# Fitting a helical minibinder to shikimate kinase

This site on shikimate kinase from Rhodobacterales posed a problem of mixed chemistry. Hydrophobic patches lay among acidic helix residues, glycine-rich loops and a stretch rich in basic side chains, so a binder had to cover nonpolar surface without burying unpaired charges.

Target sequence: MAFRASSRHSGQNFPRPATDCRSARGKQEKRAKGMDRLKKTVALVGMMGAGKTAVGTAVARLLGVPFRDSDEEIVQAAQRSIAEIFERDGEPFFRARETEVLGRLLRGTPCILSTGGGAFLADQNRALIGEAGVSVWLRADLDLLWQRVRHKTTRPLLRTANPRETLRNLYDARVPLYAKADLAVDAAPELSIDDMAHRVIAALATRPDVLERTDA

Starting binder sequence: MKFRRLLSAEEFERNKRLFREKMEEAEELAAEGRDEEARKAQNLAFFFFEYFYDNEEIRELLA

The 63-residue binder met the site with two helices and an N-terminal loop. All structures and binding effects described here were computed, and none was measured. Each variant was compared with the baseline, meaning the best design up to that point.

## R14E and L61A

In the first helix, binder R14 lay against target A83 and formed salt bridges with E84 and E87. At the end of the second helix, binder L61 touched target T53 and A54. With both mutated, predicted binding was about the same, and the baseline stayed.

E14 kept only the contact with target A83, while A61 had no steady partner. Neither the salt bridges nor the leucine contacts appeared essential.

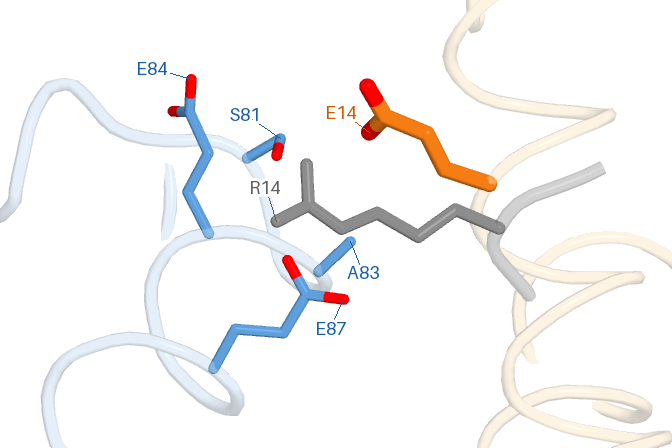
R14E near target S81, A83, E84 and E87, with the old side chain gray, the new one orange and target residues blue. Only one of the repeated predictions is pictured each time, with dashes for its possible hydrogen bonds; the text follows the consensus of the predictions, so the two can differ.

## F48K

Binder F48, in the second helix, rested against target F86. The lysine variant was predicted to bind far worse and was dropped.

The complex could not be modelled with confidence, so the new contacts were unknown. A plausible cause was the cost of putting a charge where two aromatic side chains had met.

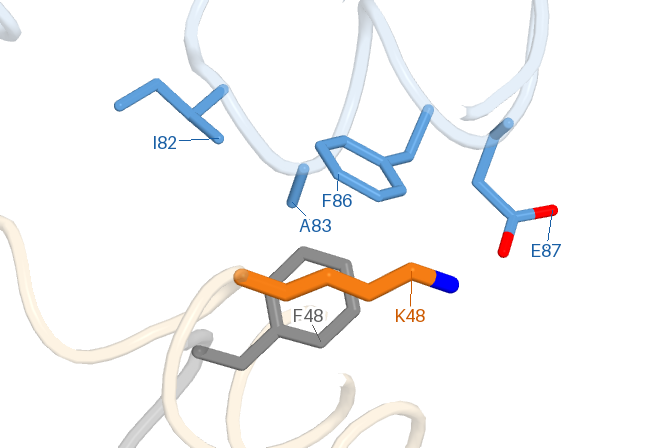
F48K with target I82, A83, F86 and E87.

## R14K and E60N

This variant altered two charged binder residues: R14, paired with target E84 and E87, and E60, paired with target K152. The predicted effect was neutral, and neither mutation was kept.

K14 still reached target A83 and E87, but N60 made no lasting contact. The salt bridge to K152 seemed dispensable, as ion pairs exposed to water often are.

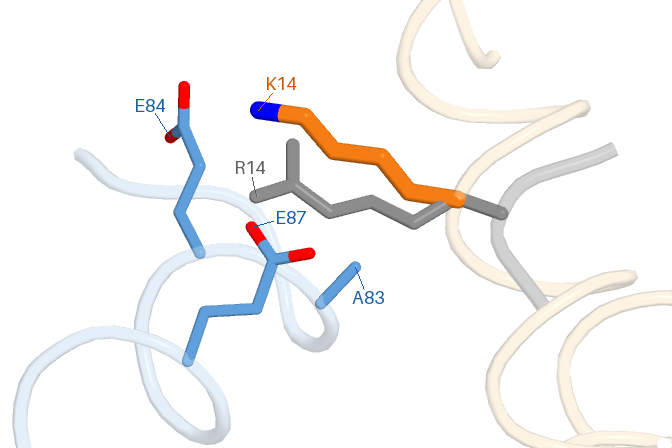
R14K beside target A83, E84 and E87.

## F3Q

In the binder's N-terminal loop, F3 leaned on target T53. Replacing it with glutamine left predicted binding essentially unchanged, so the baseline held.

Q3 found no regular partner, while binder E56 gained a contact with target T153. The ring probably contributed little.

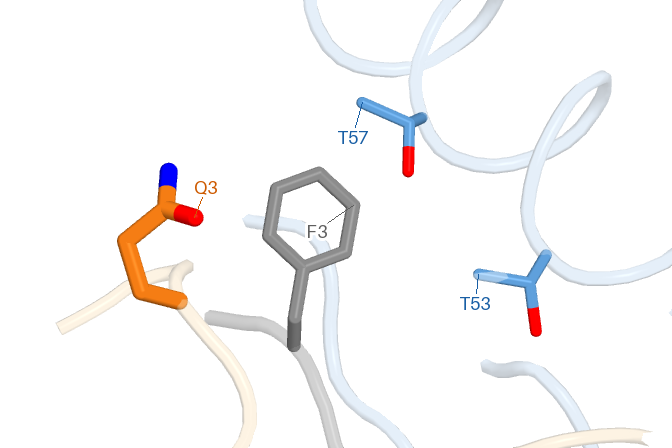
F3Q near target T53 and T57.

## L18S, E50R and D54P

Binder L18 touched target A83 and E87, binder E50 lay against target M48 and paired with R174, and binder D54 only grazed target K52. Predicted binding was far weaker with the three mutations, which were discarded.

No reliable pose emerged. Serine removed nonpolar surface, arginine may have repelled target R174, and proline may have distorted the second helix, but their effects could not be separated.

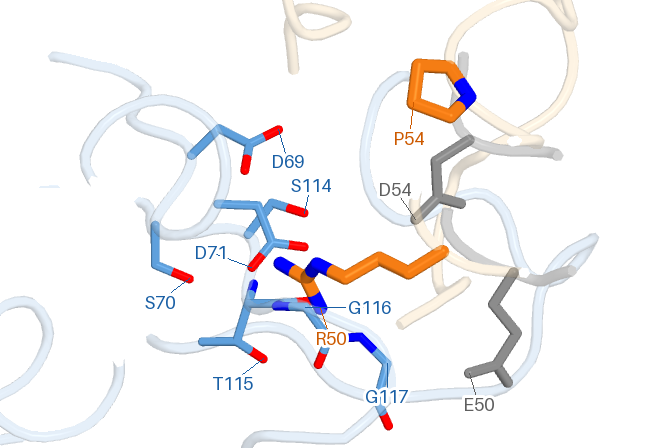
E50R and D54P laid onto the earlier design's pose, near target D69 to D71 and S114 to G117.

## D54E

Binder D54, at the edge of contact with target K52, was lengthened by one methylene group. The variant was predicted to bind better and became the baseline.

E54 formed a hydrogen bond to target T53. Since the charge was unchanged, the extra reach was a likely explanation, perhaps helped by glutamate's greater preference for helices.

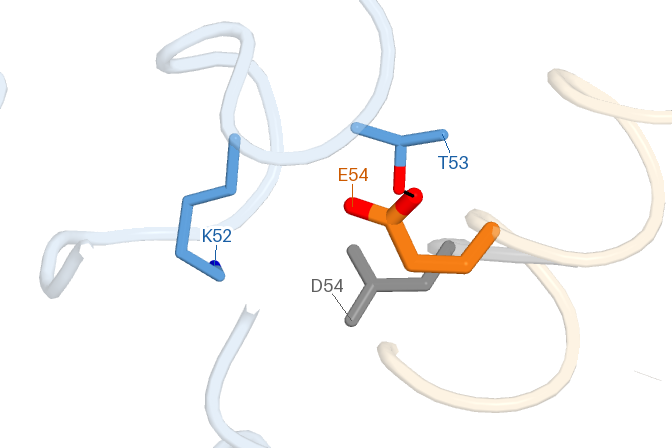
D54E beside target K52 and T53.

## E56H

Binder E56, late in the second helix, sat against target T153. Histidine there had a negative predicted effect and was not retained.

H56 touched target T154 instead, and the pose shifted. Binder E54 exchanged its hydrogen bond to target T53 for a salt bridge with K152, suggesting that the cost involved the seating of the whole helix.

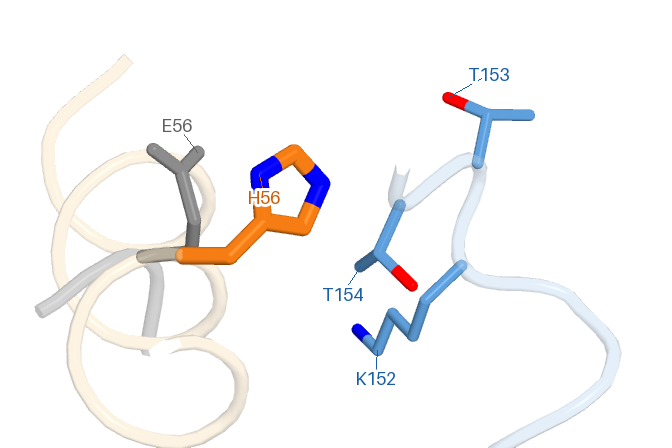
E56H with target K152, T153 and T154.

## F19Y and F49L

These binder phenylalanines, one on each helix, both touched target P156 and L157, and F49 also reached M48. Predicted binding was stronger with the pair of mutations, and both were carried forward.

Y19 stayed against target L157 and hydrogen-bonded to its backbone, while L49 fitted among target M48, L157 and L158. Elsewhere, binder N43 gained a hydrogen bond to target R174. The added hydroxyl, the smaller hydrophobe or both may have suited this surface better.

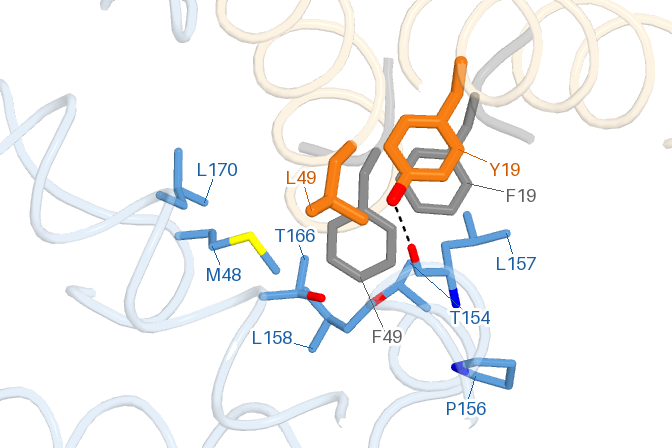
F19Y and F49L among target M48, P156, L157, L158 and L170.

## N15Y, L18Q and E56S

Binder N15 brushed target I82 and A83, and binder L18 contacted target A83 and E87. Binder E56 now hydrogen-bonded to target T153 and T154. The triple variant was predicted to bind worse and was set aside.

Y15 and Q18 each hydrogen-bonded to the backbone of target A83, and S56 bonded to target T154. These bonds apparently did not repay what was lost, possibly because polar groups must shed water to form them.

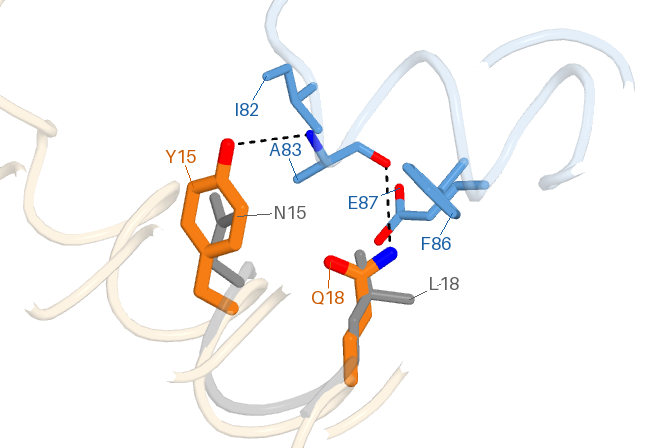
N15Y and L18Q near target I82, A83, F86 and E87.

## F3Y, L49I and E50T

Binder F3 touched target T53 and T57, and binder L49 met target M48, L157 and L158. Binder E50 lay against target M48 and L170 while pairing with R174. The predicted effect was strongly negative, leaving the baseline in place.

In a shifted pose, Y3 kept target T53, I49 lost M48, and T50 retained only M48. The missing salt bridge was one suspect. Another was the pair of adjacent β-branched residues, which helices tend to accommodate poorly.

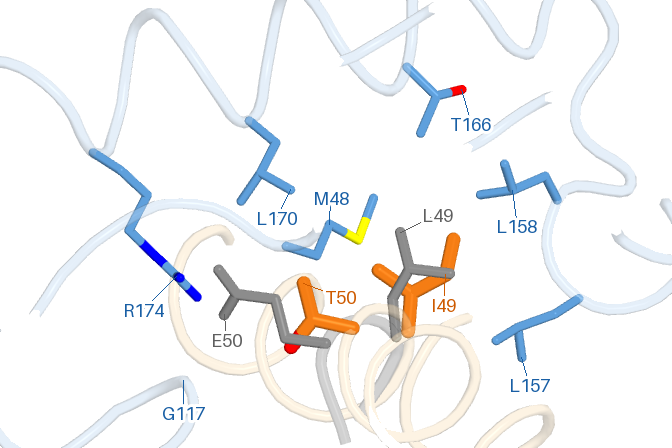
L49I and E50T with target M48, L157, L158, L170 and R174.

## Y53E

The ring of binder Y53 contacted target M48, G49, V149 and K152. Exchanging it for glutamate strengthened predicted binding, and this variant became the baseline.

E53 still touched target M48, but also formed a salt bridge with R155 and a hydrogen bond to the L157 backbone. A carboxylate with both partners available probably suited this basic loop better than a large ring did.

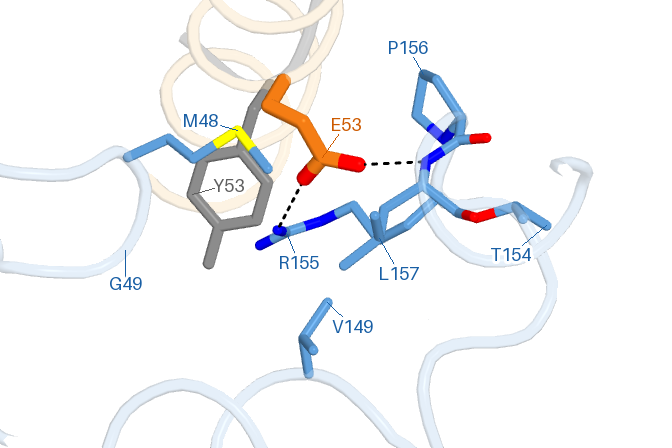
Y53E among target M48, G49, V149, R155 and L157.

## K16F, F46W and F52M

Binder K16 sat close to the like charge of target R159. Binder F46 covered target N169, L170 and A173, and binder F52 touched target P156. Together the mutations had a positive predicted effect, and all three entered the baseline.

F16 lay against target P156 and R159, W46 extended its coverage to R174, and M52 kept P156. Binder E13 also gained a salt bridge with target R159. Relief of repulsion and broader aromatic contact were both plausible contributors, though neither was tested alone.

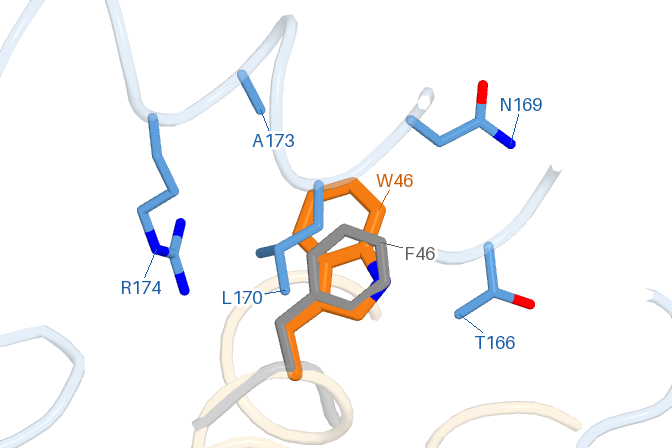
F46W against target T166, N169, L170, A173 and R174.

## F47Y

Binder F47 occupied a patch formed by target I82, F86, F94 and G117. Adding a hydroxyl made no appreciable difference to predicted binding, so phenylalanine stayed.

Y47 preserved those contacts and hydrogen-bonded to target D71. The new bond may have just offset the cost of taking the hydroxyl out of water.

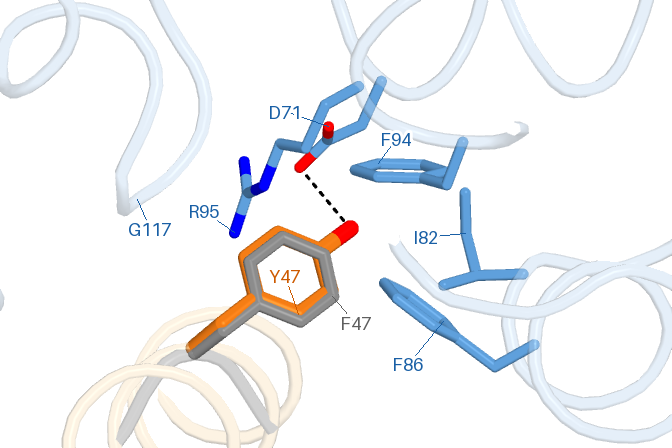
F47Y with target D71, I82, F86, F94 and G117.

## M1Y

The binder's first residue, M1, touched target T57 and F67. The tyrosine variant was predicted to bind about equally well and was not adopted.

Y1 contacted target A60, R61, P66 and F67 and hydrogen-bonded to the A60 backbone. These added contacts did not explain the flat result, although a mobile terminus may gain little from being pinned down.

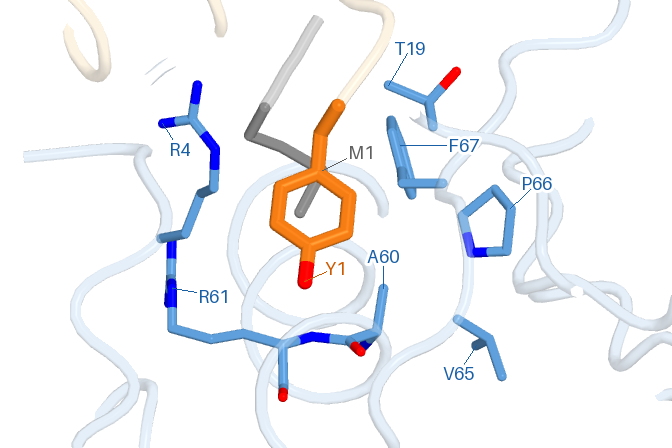
M1Y near target A60, R61, P66 and F67.

## E13I, F48I and E56Q

Binder E13 paired with target R159, binder F48 touched target F86, and binder E56 now rested against target R155. Predicted binding weakened when all three were mutated, and the baseline was retained.

I13 and I48 had no steady target contacts, while Q56 hydrogen-bonded to target T154 and touched P156. Removing two acids near the basic loop could have been responsible, as could losing the aromatic contact.

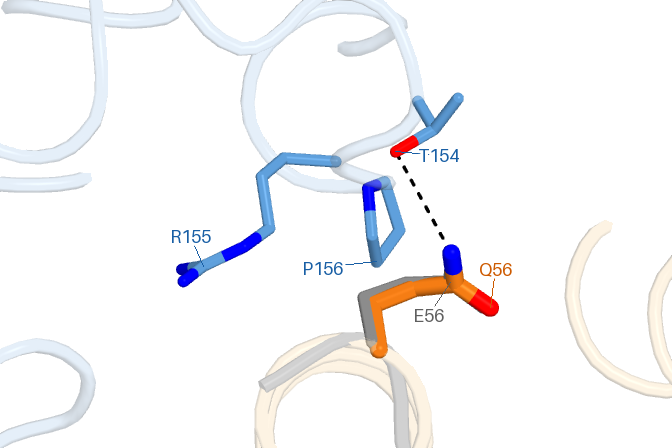
E56Q beside target T154, R155 and P156.

## F3E and L44Y

Binder F3 lay on target T53 and T57, and binder L44, in the second helix, on target F86 and E91. The predicted effect of this pair was negligible, and neither was carried forward.

E3 lost steady contact with the target, while Y44 kept the leucine's partners. This again suggested that the ring at position 3 was optional, and that position 44 had room for a larger residue.

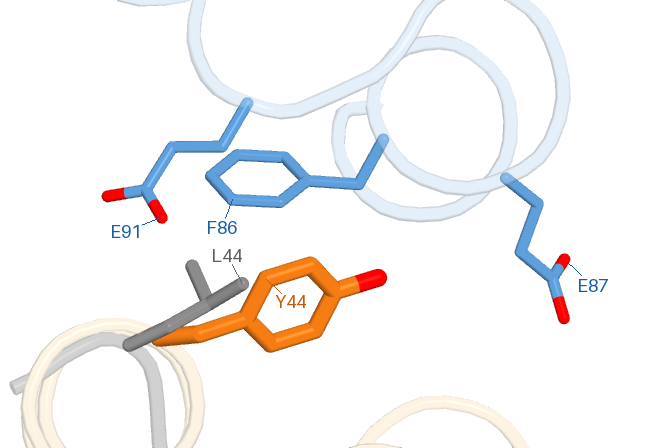
L44Y with target F86, E87 and E91.

## E56T

Binder E56, lying against target R155, was changed to threonine. This variant was predicted to bind far worse and was rejected.

T56 only skimmed target T154 and P156, and the distant binder R4 lost its salt bridge to target D71. Histidine, serine and glutamine at this position had also appeared in variants with weaker predicted binding, the last two alongside other mutations. Loss of negative charge near the basic loop was a possible common cause, perhaps compounded here by β-branching.

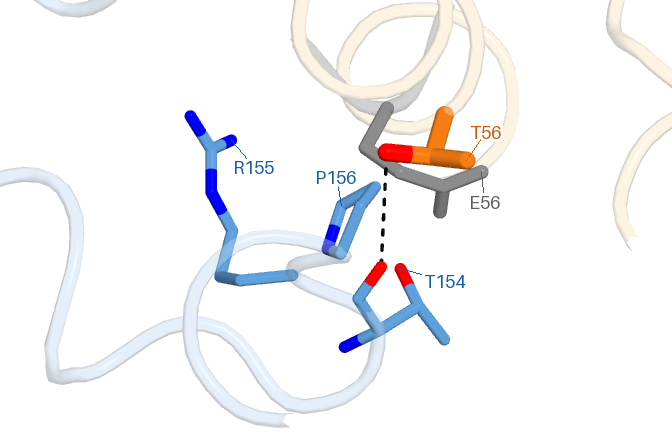
E56T near target T154, R155 and P156.

## What the predictions favored

The best design carried K16F, F19Y, F46W, F49L, F52M, Y53E and D54E. It was predicted to bind far better than the start, with a confidently modelled interface.

Final binder sequence: MKFRRLLSAEEFERNFRLYREKMEEAEELAAEGRDEEARKAQNLAWFFLEYMEENEEIRELLA

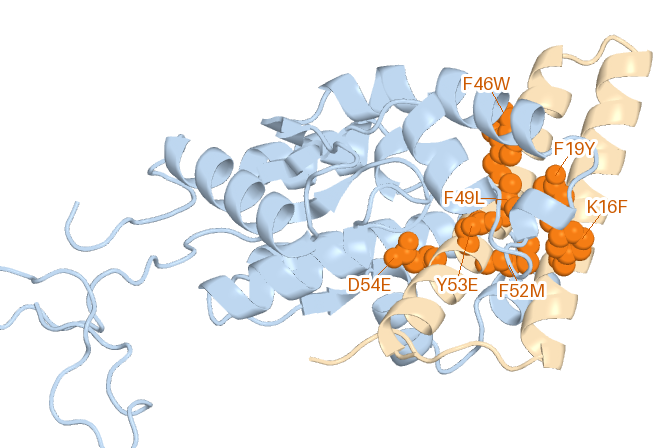
The whole final complex, with the target pale blue, the binder pale orange and side chains that differ from the start as orange spheres.

The binder's second helix carried most of the interface. The predictions favored hydrophobic side chains at binder positions 44, 47 and 48, around target F86. They also favored Y19 with L49, and F16 with W46 and M52, covering the target's P156 loop and L170 helix, although these were supported only as groups.

Further along that helix, the preference was for glutamate: binder E50 at target R174, E53 and E56 at target R155, and E54 at target T53. Single mutations supported positions 53, 54 and 56 most directly. Binder positions 1, 3, 14, 60 and 61 tolerated substitution, and extra hydrogen bonds did not reliably strengthen predicted binding.

The predictions argued against lysine at binder position 48 and against replacing E56. Less directly, they disfavored giving up E50 or putting proline or adjacent β-branched residues into the second helix.